# Fitting an antibody Fv to the mixed surface of a RelE/ParE toxin

The site on this target, a type II toxin-antitoxin system RelE/ParE family toxin from an unclassified Butyrivibrio, posed a problem of mixed chemistry. Its helices placed arginine and glutamate beside phenylalanine and aliphatic side chains, so a binder had to cover greasy surface without leaving buried charges unpartnered. The structures and binding outcomes described here all came from computation, and none was measured.

Target sequence: MDNYQIVMTPRARFELEEAFVAILELSASLDIAENYIDSIKNAVDQLSAFPKRGRIRERGEFAGKGYREIYIKEYTVIYRINEQALQIQIVAIKPSSIK

Starting Fv: VH: QVQLVQSGAEVKKPGASVKVSCKASGYSLLPAEIHWVRQAPGQGLEWMGYIAFGSSWAEYNQKFKDRVTMTRDTSTSTVYMELSSLRSEDTAVYYCAREHLLLDFKIYWGQGTLVTVSS VL: DVVMTQSPLSLPVTLGQPASISCRSSQSLLDSDGNTWLHWFQQRPGQSPRRLIYKASNRDSGVPDRFSGSGSGTDFTLKISRVEAEDVGVYYCSQDLKMPITFGGGTKVEIK

Modelled complex:
Amino acid sequence: MDNYQIVMTPRARFELEEAFVAILELSASLDIAENYIDSIKNAVDQLSAFPKRGRIRERGEFAGKGYREIYIKEYTVIYRINEQALQIQIVAIKPSSIK
Amino acid sequence: QVQLVQSGAEVKKPGASVKVSCKASGYSLLPAEIHWVRQAPGQGLEWMGYIAFGSSWAEYNQKFKDRVTMTRDTSTSTVYMELSSLRSEDTAVYYCAREHLLLDFKIYWGQGTLVTVSS
Amino acid sequence: DVVMTQSPLSLPVTLGQPASISCRSSQSLLDSDGNTWLHWFQQRPGQSPRRLIYKASNRDSGVPDRFSGSGSGTDFTLKISRVEAEDVGVYYCSQDLKMPITFGGGTKVEIK
């Protein structure tokens, strides 16, 4: 069974930090923020075995270019499958309210 | 002043594992990335991977697939890098580096840990 | 993997004179937001690396203004306008646009 490597762009890494800080500020709890980010990580890790689990992104940034999305809690993870390299490239991690 | 203090030098035999620690002094590792970079004697820098703030989110250089694991202990502000199935070509100085993408985009380095693998 | 090629490998310079180091990447380091993910590091003898320049042309805090970075796409240059004794060491370019993060082979700067 082929497992895809999860890789992050610089933007995705930056947006992951933004998500952590936002949750920390809202909850005033390191434990809540850590568990929240772990939930996102767990959902993303499943893409390694199930790369097409996310639906094709049809609206907003990255729409219409073959990018896929998954929703976790209040965040949308946007990614592209690189079949040749067996990679899932995470390109953005945005609040789901933002297009 | 931020300091990253790494564990001391190690001598290992082929096939063994090594676990190097990297402890932040003066502030929390959150929210930061801790990268590991190694340097064989007389050679350049080689990126091994990172572990992200607030979780066990990590990415590894595929060169080390299944041999490298990075973990963290937030209560002690410490990150660990474990490299298994050691070979002589793993002899190197191992550096940790802290990067804070959001706040000041600064990077701080540990002092390095020499790992020698010899038969 | 993105291959980073530096030249020269060794750069002897006279104190007070300029030095120039070249770095070429096998792929463009420009992202869709206009950021160029090329960085320069200095490693003095016996010390850990230190970042000098990030995103091609931005000096890190505490880095003297005699260091400057330029370039775009795949061709980049680090310049030292007046080399000082403390500038001896090995300089590395690096990219982190595409994983794995990769470094150039290094350029050893020494005073002749």

Numbering is sequential along each chain, rather than by an antibody scheme. Binder residues are marked VH or VL, and unmarked residues belong to the target. The starting Fv served as the initial running best.

## 1. VH G54S

Modelled in complex with the target, the VH G54S variant seemed a far weaker binder than the running best. VH Gly54, in CDR-H2, had only grazed Phe20 and Glu34. Serine lay against Phe20 and hydrogen-bonded to Glu17, but VH Trp57 lost Ile40, and VH Glu59 lost its side-chain contact with Val7 and Met8. The loop may have needed glycine's small size or backbone freedom to seat those neighbours. The mutation was dropped.

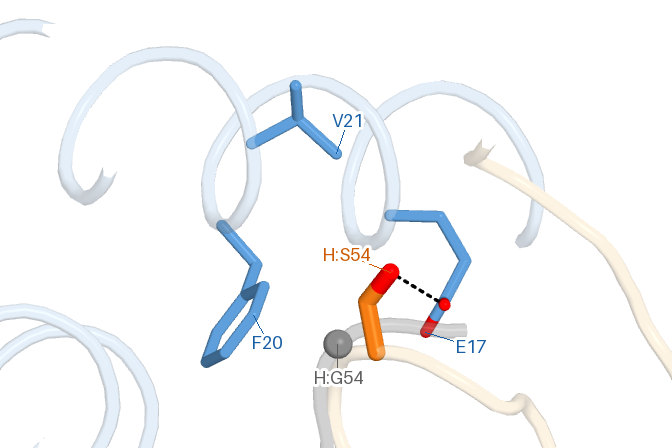
VH G54S near Glu17, Phe20 and Val21, with the old binder laid onto the new pose, the old side chain in gray, the new in orange and target residues in blue. Here and below, any dashes link polar atoms that lie close in one sampled model; some don't hold up in repeat predictions, and the text doesn't count them.

## 2. VH Y50E + F53Y

The VH Y50E + F53Y variant showed greatly reduced predicted binding. In CDR-H2, VH Tyr50 had rested against Arg13, and VH Phe53 against Phe20. The variant could not be placed reliably, so its contacts were unknown. Glutamate might seem a natural partner for arginine, but VH Glu33, VH Glu99 and VL Asp96 already formed salt bridges to Arg13. Another acid could have crowded them, although the hydroxyl added at VH 53 might also have mattered. Neither mutation was kept.

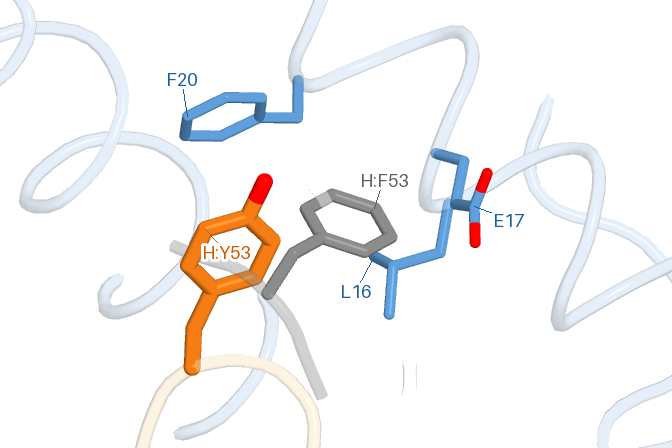
VH F53Y near Leu16, Glu17 and Phe20, with the variant laid onto the earlier design's pose.

## 3. VH S55T + W57Y

VH S55T + W57Y rendered the binder much less potent in the prediction. VH Ser55 had touched Ile37, while VH Trp57 spread across Met8, Leu16, Ile40, Lys41 and Val44. No dependable arrangement emerged for the variant. Tyrosine's smaller ring may have covered that largely hydrophobic patch poorly, but its effect could not be separated from threonine's branching. The pair was discarded.

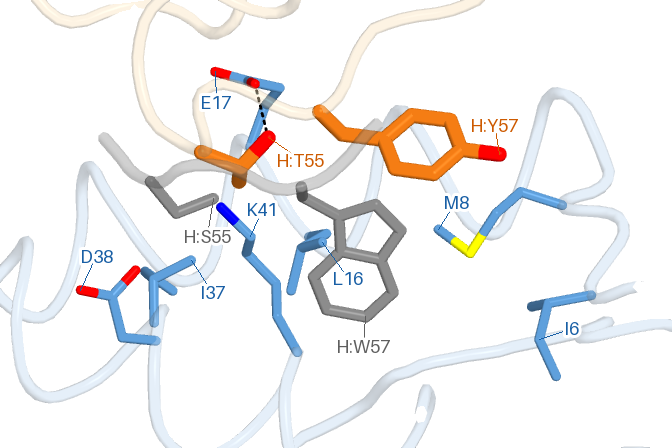
VH W57Y and S55T with Met8, Leu16, Ile37 and Lys41 among the target residues drawn.

## 4. VH S55D + L102I

The modelled VH S55D + L102I variant appeared to bind far more weakly. VH Leu102, in CDR-H3, had contacted Phe14, Glu17, Glu18 and Val21, with its backbone hydrogen-bonded to Glu17. The new complex was too uncertain to read. Aspartate plausibly put an unwelcome charge beside Ile37, and isoleucine's branch near the backbone may have altered the CDR-H3 fit. The running best stood.

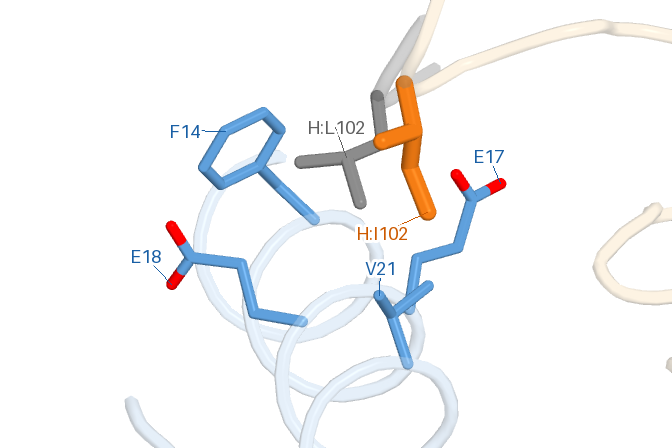
VH L102I near Phe14, Glu17, Glu18 and Val21, with the variant laid onto the earlier design's pose.

## 5. VH Y50D + S56D

Predicted binding fell sharply for VH Y50D + S56D, and the model settled on no trustworthy orientation. The first mutation again traded the ring beside Arg13 for an acid. The second replaced VH Ser56, which had brushed Asp38 and Lys41, with a charge that could attract the lysine but repel the aspartate. Either might have been responsible, and both were left behind.

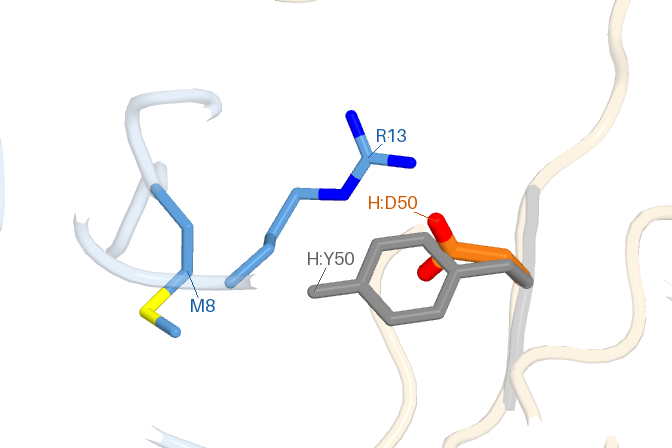
VH Y50D near Met8 and Arg13, with the variant laid onto the earlier design's pose.

## 6. VH H35W

VH H35W made the binder less potent, as computed. VH His35, in CDR-H1, had only just reached Arg13, and tryptophan found no lasting target contact. VH Glu33 pressed closer to Arg13, but VH Leu101 lost that residue, VH Leu102 lost side-chain contact with Glu17, and VH Glu59 lost Val7. The extra bulk apparently disturbed its neighbours without adding interface, and it was not retained.

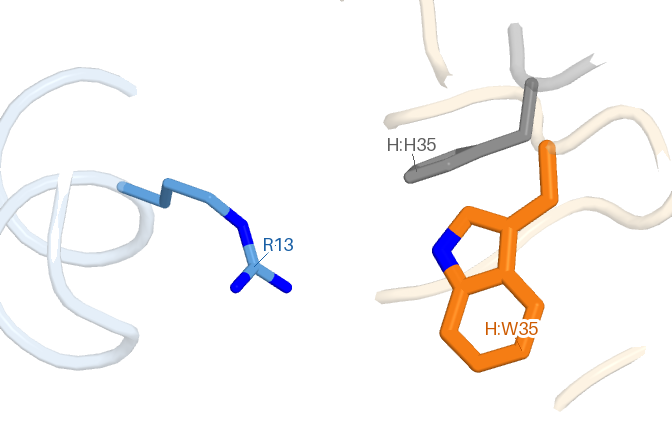
VH H35W beside Arg13.

## 7. VH E33D + F53V + W57Y

In the model, VH E33D + F53V + W57Y seemed a much weaker binder, with no reliable placement. VH Glu33 had formed a salt bridge with Arg13 while sitting near the like charge of Glu17. Aspartate kept the charge with less reach, valine removed the ring against Phe20, and tyrosine shrank the ring over Met8 and Leu16. Shrinking all these side chains may have left the interface underfilled. None was carried forward.

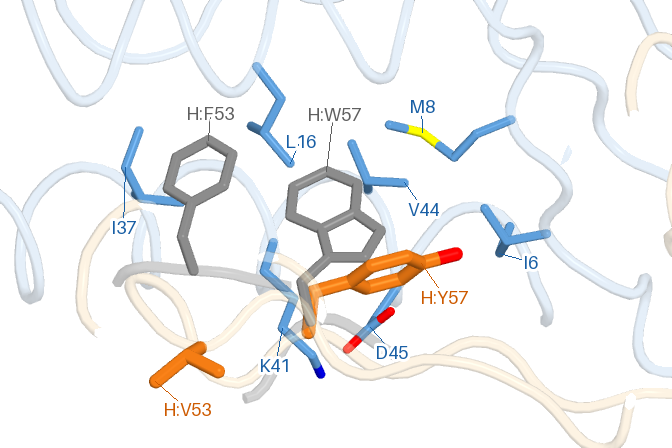
VH W57Y and F53V near Met8, Leu16, Ile37, Lys41 and Val44, with the variant laid onto the earlier design's pose.

## 8. VH L101Y + VL L97M

The VH L101Y + VL L97M variant showed reduced predicted binding. VH Leu101, in CDR-H3, had lain across Arg13, Phe14 and Glu17, with a backbone hydrogen bond to Glu17, whereas tyrosine kept only Phe14. VL Leu97, in CDR-L3, had touched Pro10, but methionine held no consistent contact.

CDR-H2 gained contacts with Leu16 and Glu17, while VH Trp57 lost Ile40 and VH Glu59 lost Val7 and its hydrogen bond to the Met8 backbone. This suggested a shifted binder, perhaps because the rigid ring fitted poorly. The pair was set aside.

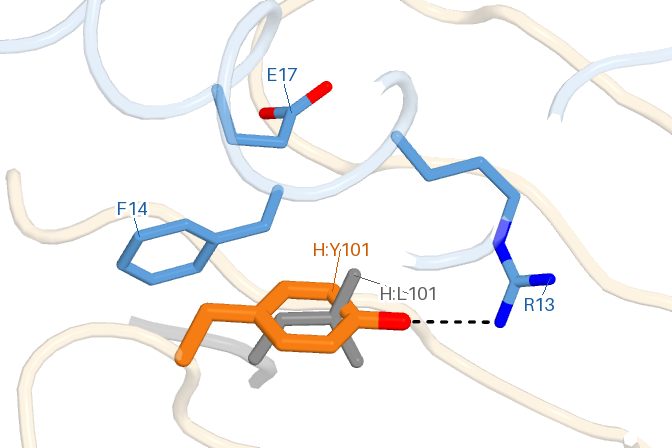
VH L101Y near Arg13, Phe14 and Glu17.

## 9. VH W57Y + L102I + VL D96G

VH W57Y + L102I + VL D96G left the binder far less potent in the prediction. VH Tyr57 kept only Met8 from tryptophan's broad patch, and VH Ile102 kept only Phe14. VL Gly96 gave up the salt bridge to Arg13 and merely skimmed Pro10. CDR-H2 again gained Leu16 and Glu17 contacts while losing others, here with Ile37, Val7 and Met8. Every mutated position lost contacts, so none could be singled out. The running best was unchanged.

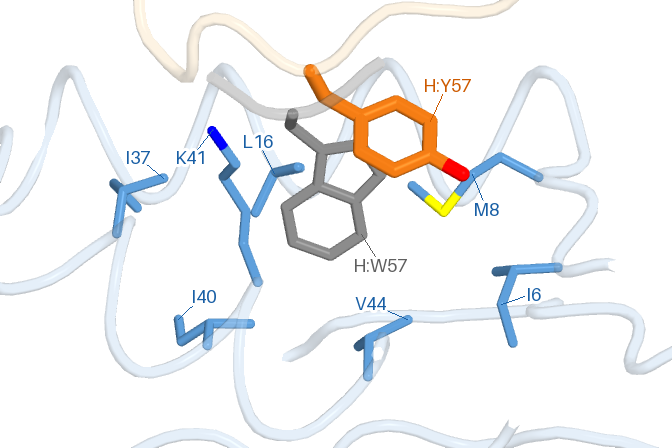
VH W57Y with Met8, Leu16, Ile40, Lys41 and Val44 among the target residues drawn.

## 10. VH L102P

Modelled with the target, VH L102P appeared a weaker binder. Proline still touched Glu17 but lost Phe14, Glu18 and Val21, along with the backbone hydrogen bond, and VL Met99 left Val7. Proline lacks both leucine's reach and a backbone NH to donate to a carboxylate, which probably explained the decline. Leucine stayed.

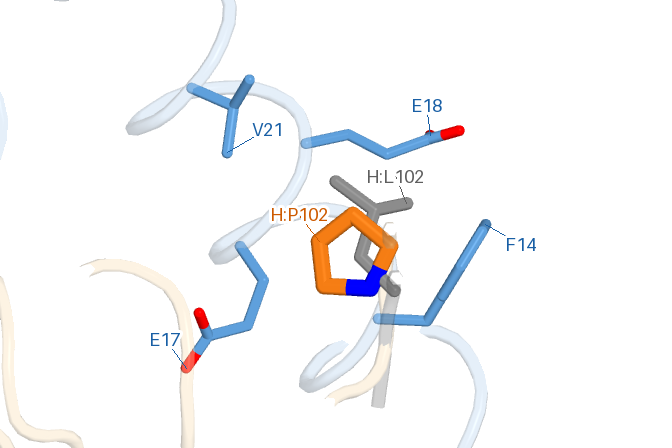
VH L102P near Phe14, Glu17, Glu18 and Val21.

## 11. VH Y50D + VL D96N

The VH Y50D + VL D96N variant showed much poorer computed binding, and its position on the target was unresolved. It removed the ring against Arg13 and neutralised one of that arginine's salt-bridge partners. Net charge was preserved, so the shape and placement of the groups around Arg13 seemed to matter. Both mutations were rejected.

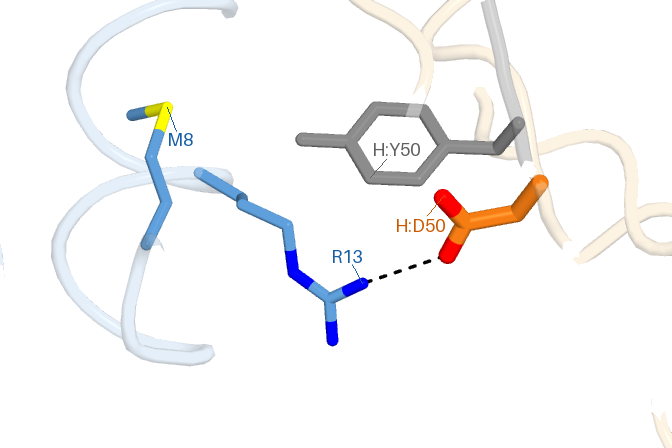
VH Y50D near Met8 and Arg13.

## 12. VH E33W

VH E33W rendered the binder more potent in the prediction. Glutamate at this CDR-H1 position had paired with Arg13 at the price of lying near Glu17. Tryptophan rested against Arg13, Leu16 and Glu17 and hydrogen-bonded to Glu17. Its indole offered a flat face and an NH donor, plausibly turning repulsion into attraction while other acids still served Arg13.

VH Ser56 gained a hydrogen bond to Asp38, VH Phe105 reached Phe14 and VL Asp33 reached Arg11. VH Glu59 lost side-chain contact with Met8, and VL Met99 lost Arg13. This design became the running best.

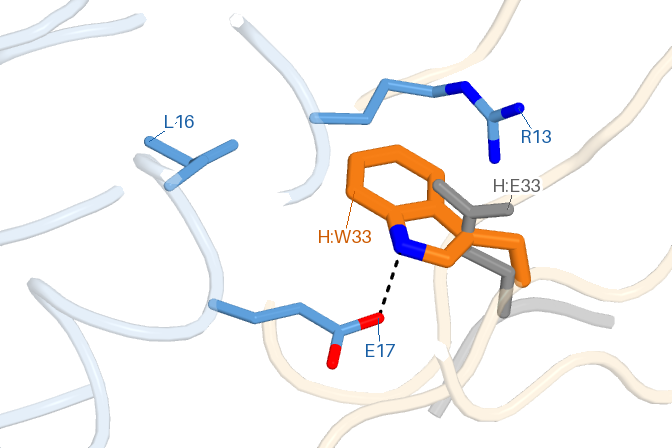
VH E33W near Arg13, Leu16 and Glu17.

## 13. VH L101M + VL K98H

The modelled VH L101M + VL K98H variant seemed a stronger binder than the running best. VH Met101 preserved leucine's contacts and backbone hydrogen bond and also reached Pro10, as a longer, flexible chain could. Neither lysine nor histidine at VL 98 engaged the target consistently, and the recent VH Phe105 and VL Asp33 contacts disappeared. Methionine offered the more visible explanation, but it was not tested alone. Both mutations were carried forward.

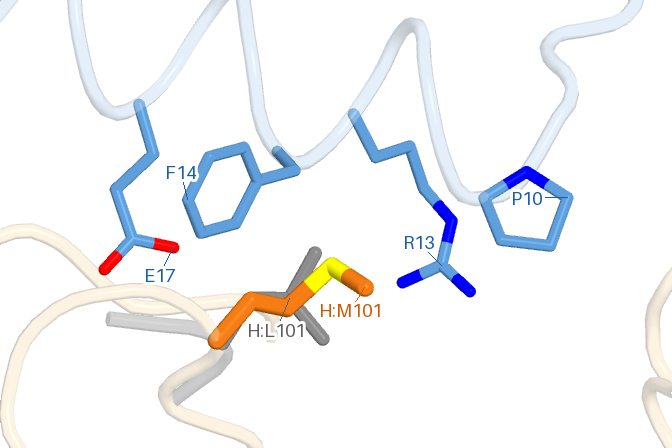
VH L101M near Pro10, Arg13, Phe14 and Glu17.

## 14. VH W33E

The VH W33E reversion showed greatly reduced predicted binding. Glutamate restored the salt bridge to Arg13 but gave up Leu16 and the hydrogen bond to Glu17. VH Met101 also lost Pro10 and its backbone bond to Glu17, and VH Trp57 lost Ile37. The indole therefore appeared to support its neighbours as well as make its own contacts. Tryptophan was retained.

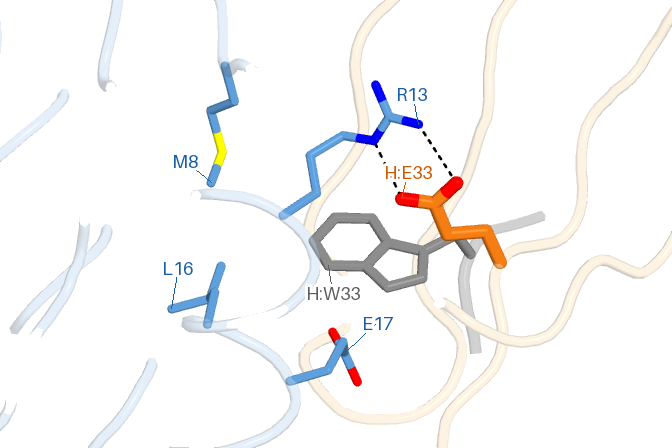
VH W33E near Met8, Arg13, Leu16 and Glu17.

## 15. VH A32S + A52F + A58T

VH A32S + A52F + A58T made the binder more potent, as computed. VH Ala52 had made no stable contact, whereas phenylalanine lay among Leu16, Glu17, Phe20 and Ile37, apparently filling a mostly hydrophobic gap. VH Ser32 came lightly against Glu17, and VH Thr58 brushed Lys41 as alanine had. VH Leu30 gained Phe20 and the target's Leu30, and VH Trp33 gained Met8. The new ring was the likeliest contributor, though no design isolated it. All three mutations were kept.

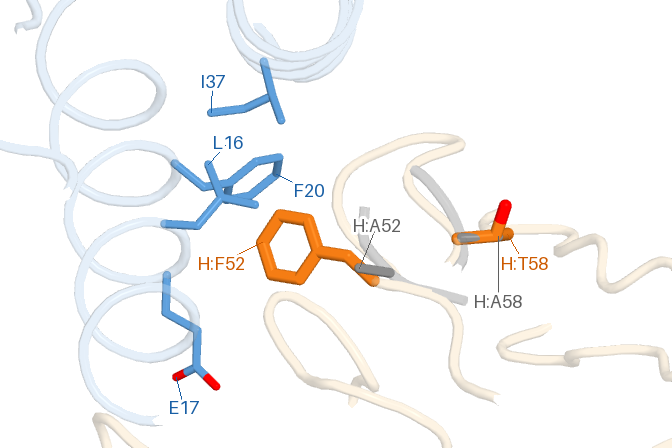
VH A52F and A58T with Leu16, Glu17, Phe20 and Ile37.

## The resulting Fv and the target's preferences

Design 15 was the overall best, carrying VH A32S + E33W + A52F + A58T + L101M + VL K98H. Its predicted binding was far better than that of the start, and its interface was modelled with confidence.

Final Fv: VH: QVQLVQSGAEVKKPGASVKVSCKASGYSLLPSWIHWVRQAPGQGLEWMGYIFFGSSWTEYNQKFKDRVTMTRDTSTSTVYMELSSLRSEDTAVYYCAREHMLLDFKIYWGQGTLVTVSS VL: DVVMTQSPLSLPVTLGQPASISCRSSQSLLDSDGNTWLHWFQQRPGQSPRRLIYKASNRDSGVPDRFSGSGSGTDFTLKISRVEAEDVGVYYCSQDLHMPITFGGGTKVEIK

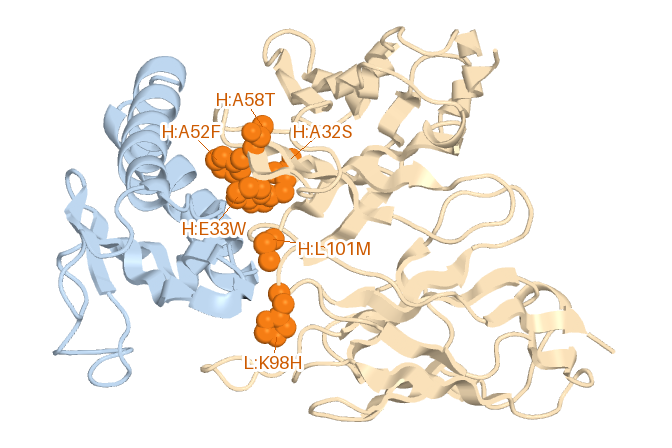
The whole final complex, with the target pale blue, the binder pale orange and side chains that differ from the start as orange spheres.

The predictions favored large aromatic side chains at the centre of the interface. The clearest case was tryptophan at VH 33, spanning Arg13 and Leu16 while hydrogen-bonding to Glu17. The best design also had phenylalanine at VH 52 against Phe20 and Ile37, and tryptophan at VH 57 over the patch from Met8 to Val44. Around Arg13 it kept the ring of VH Tyr50 and salt bridges from VH Glu99 and VL Asp96. In CDR-H3, methionine at VH 101 and leucine at VH 102 covered Phe14 while their backbones bonded to Glu17.

Single mutations argued against glutamate at VH 33, tryptophan at VH 35, serine in place of VH Gly54 and proline at VH 102. Acids at VH 50, tyrosine at VH 57 or 101, isoleucine at VH 102 and removal of the VL Asp96 charge also accompanied weaker predicted binding, though only in combinations. Overall, the predictions favored close hydrophobic coverage, with hydrogen-bond donors for Glu17 and no acid beside it.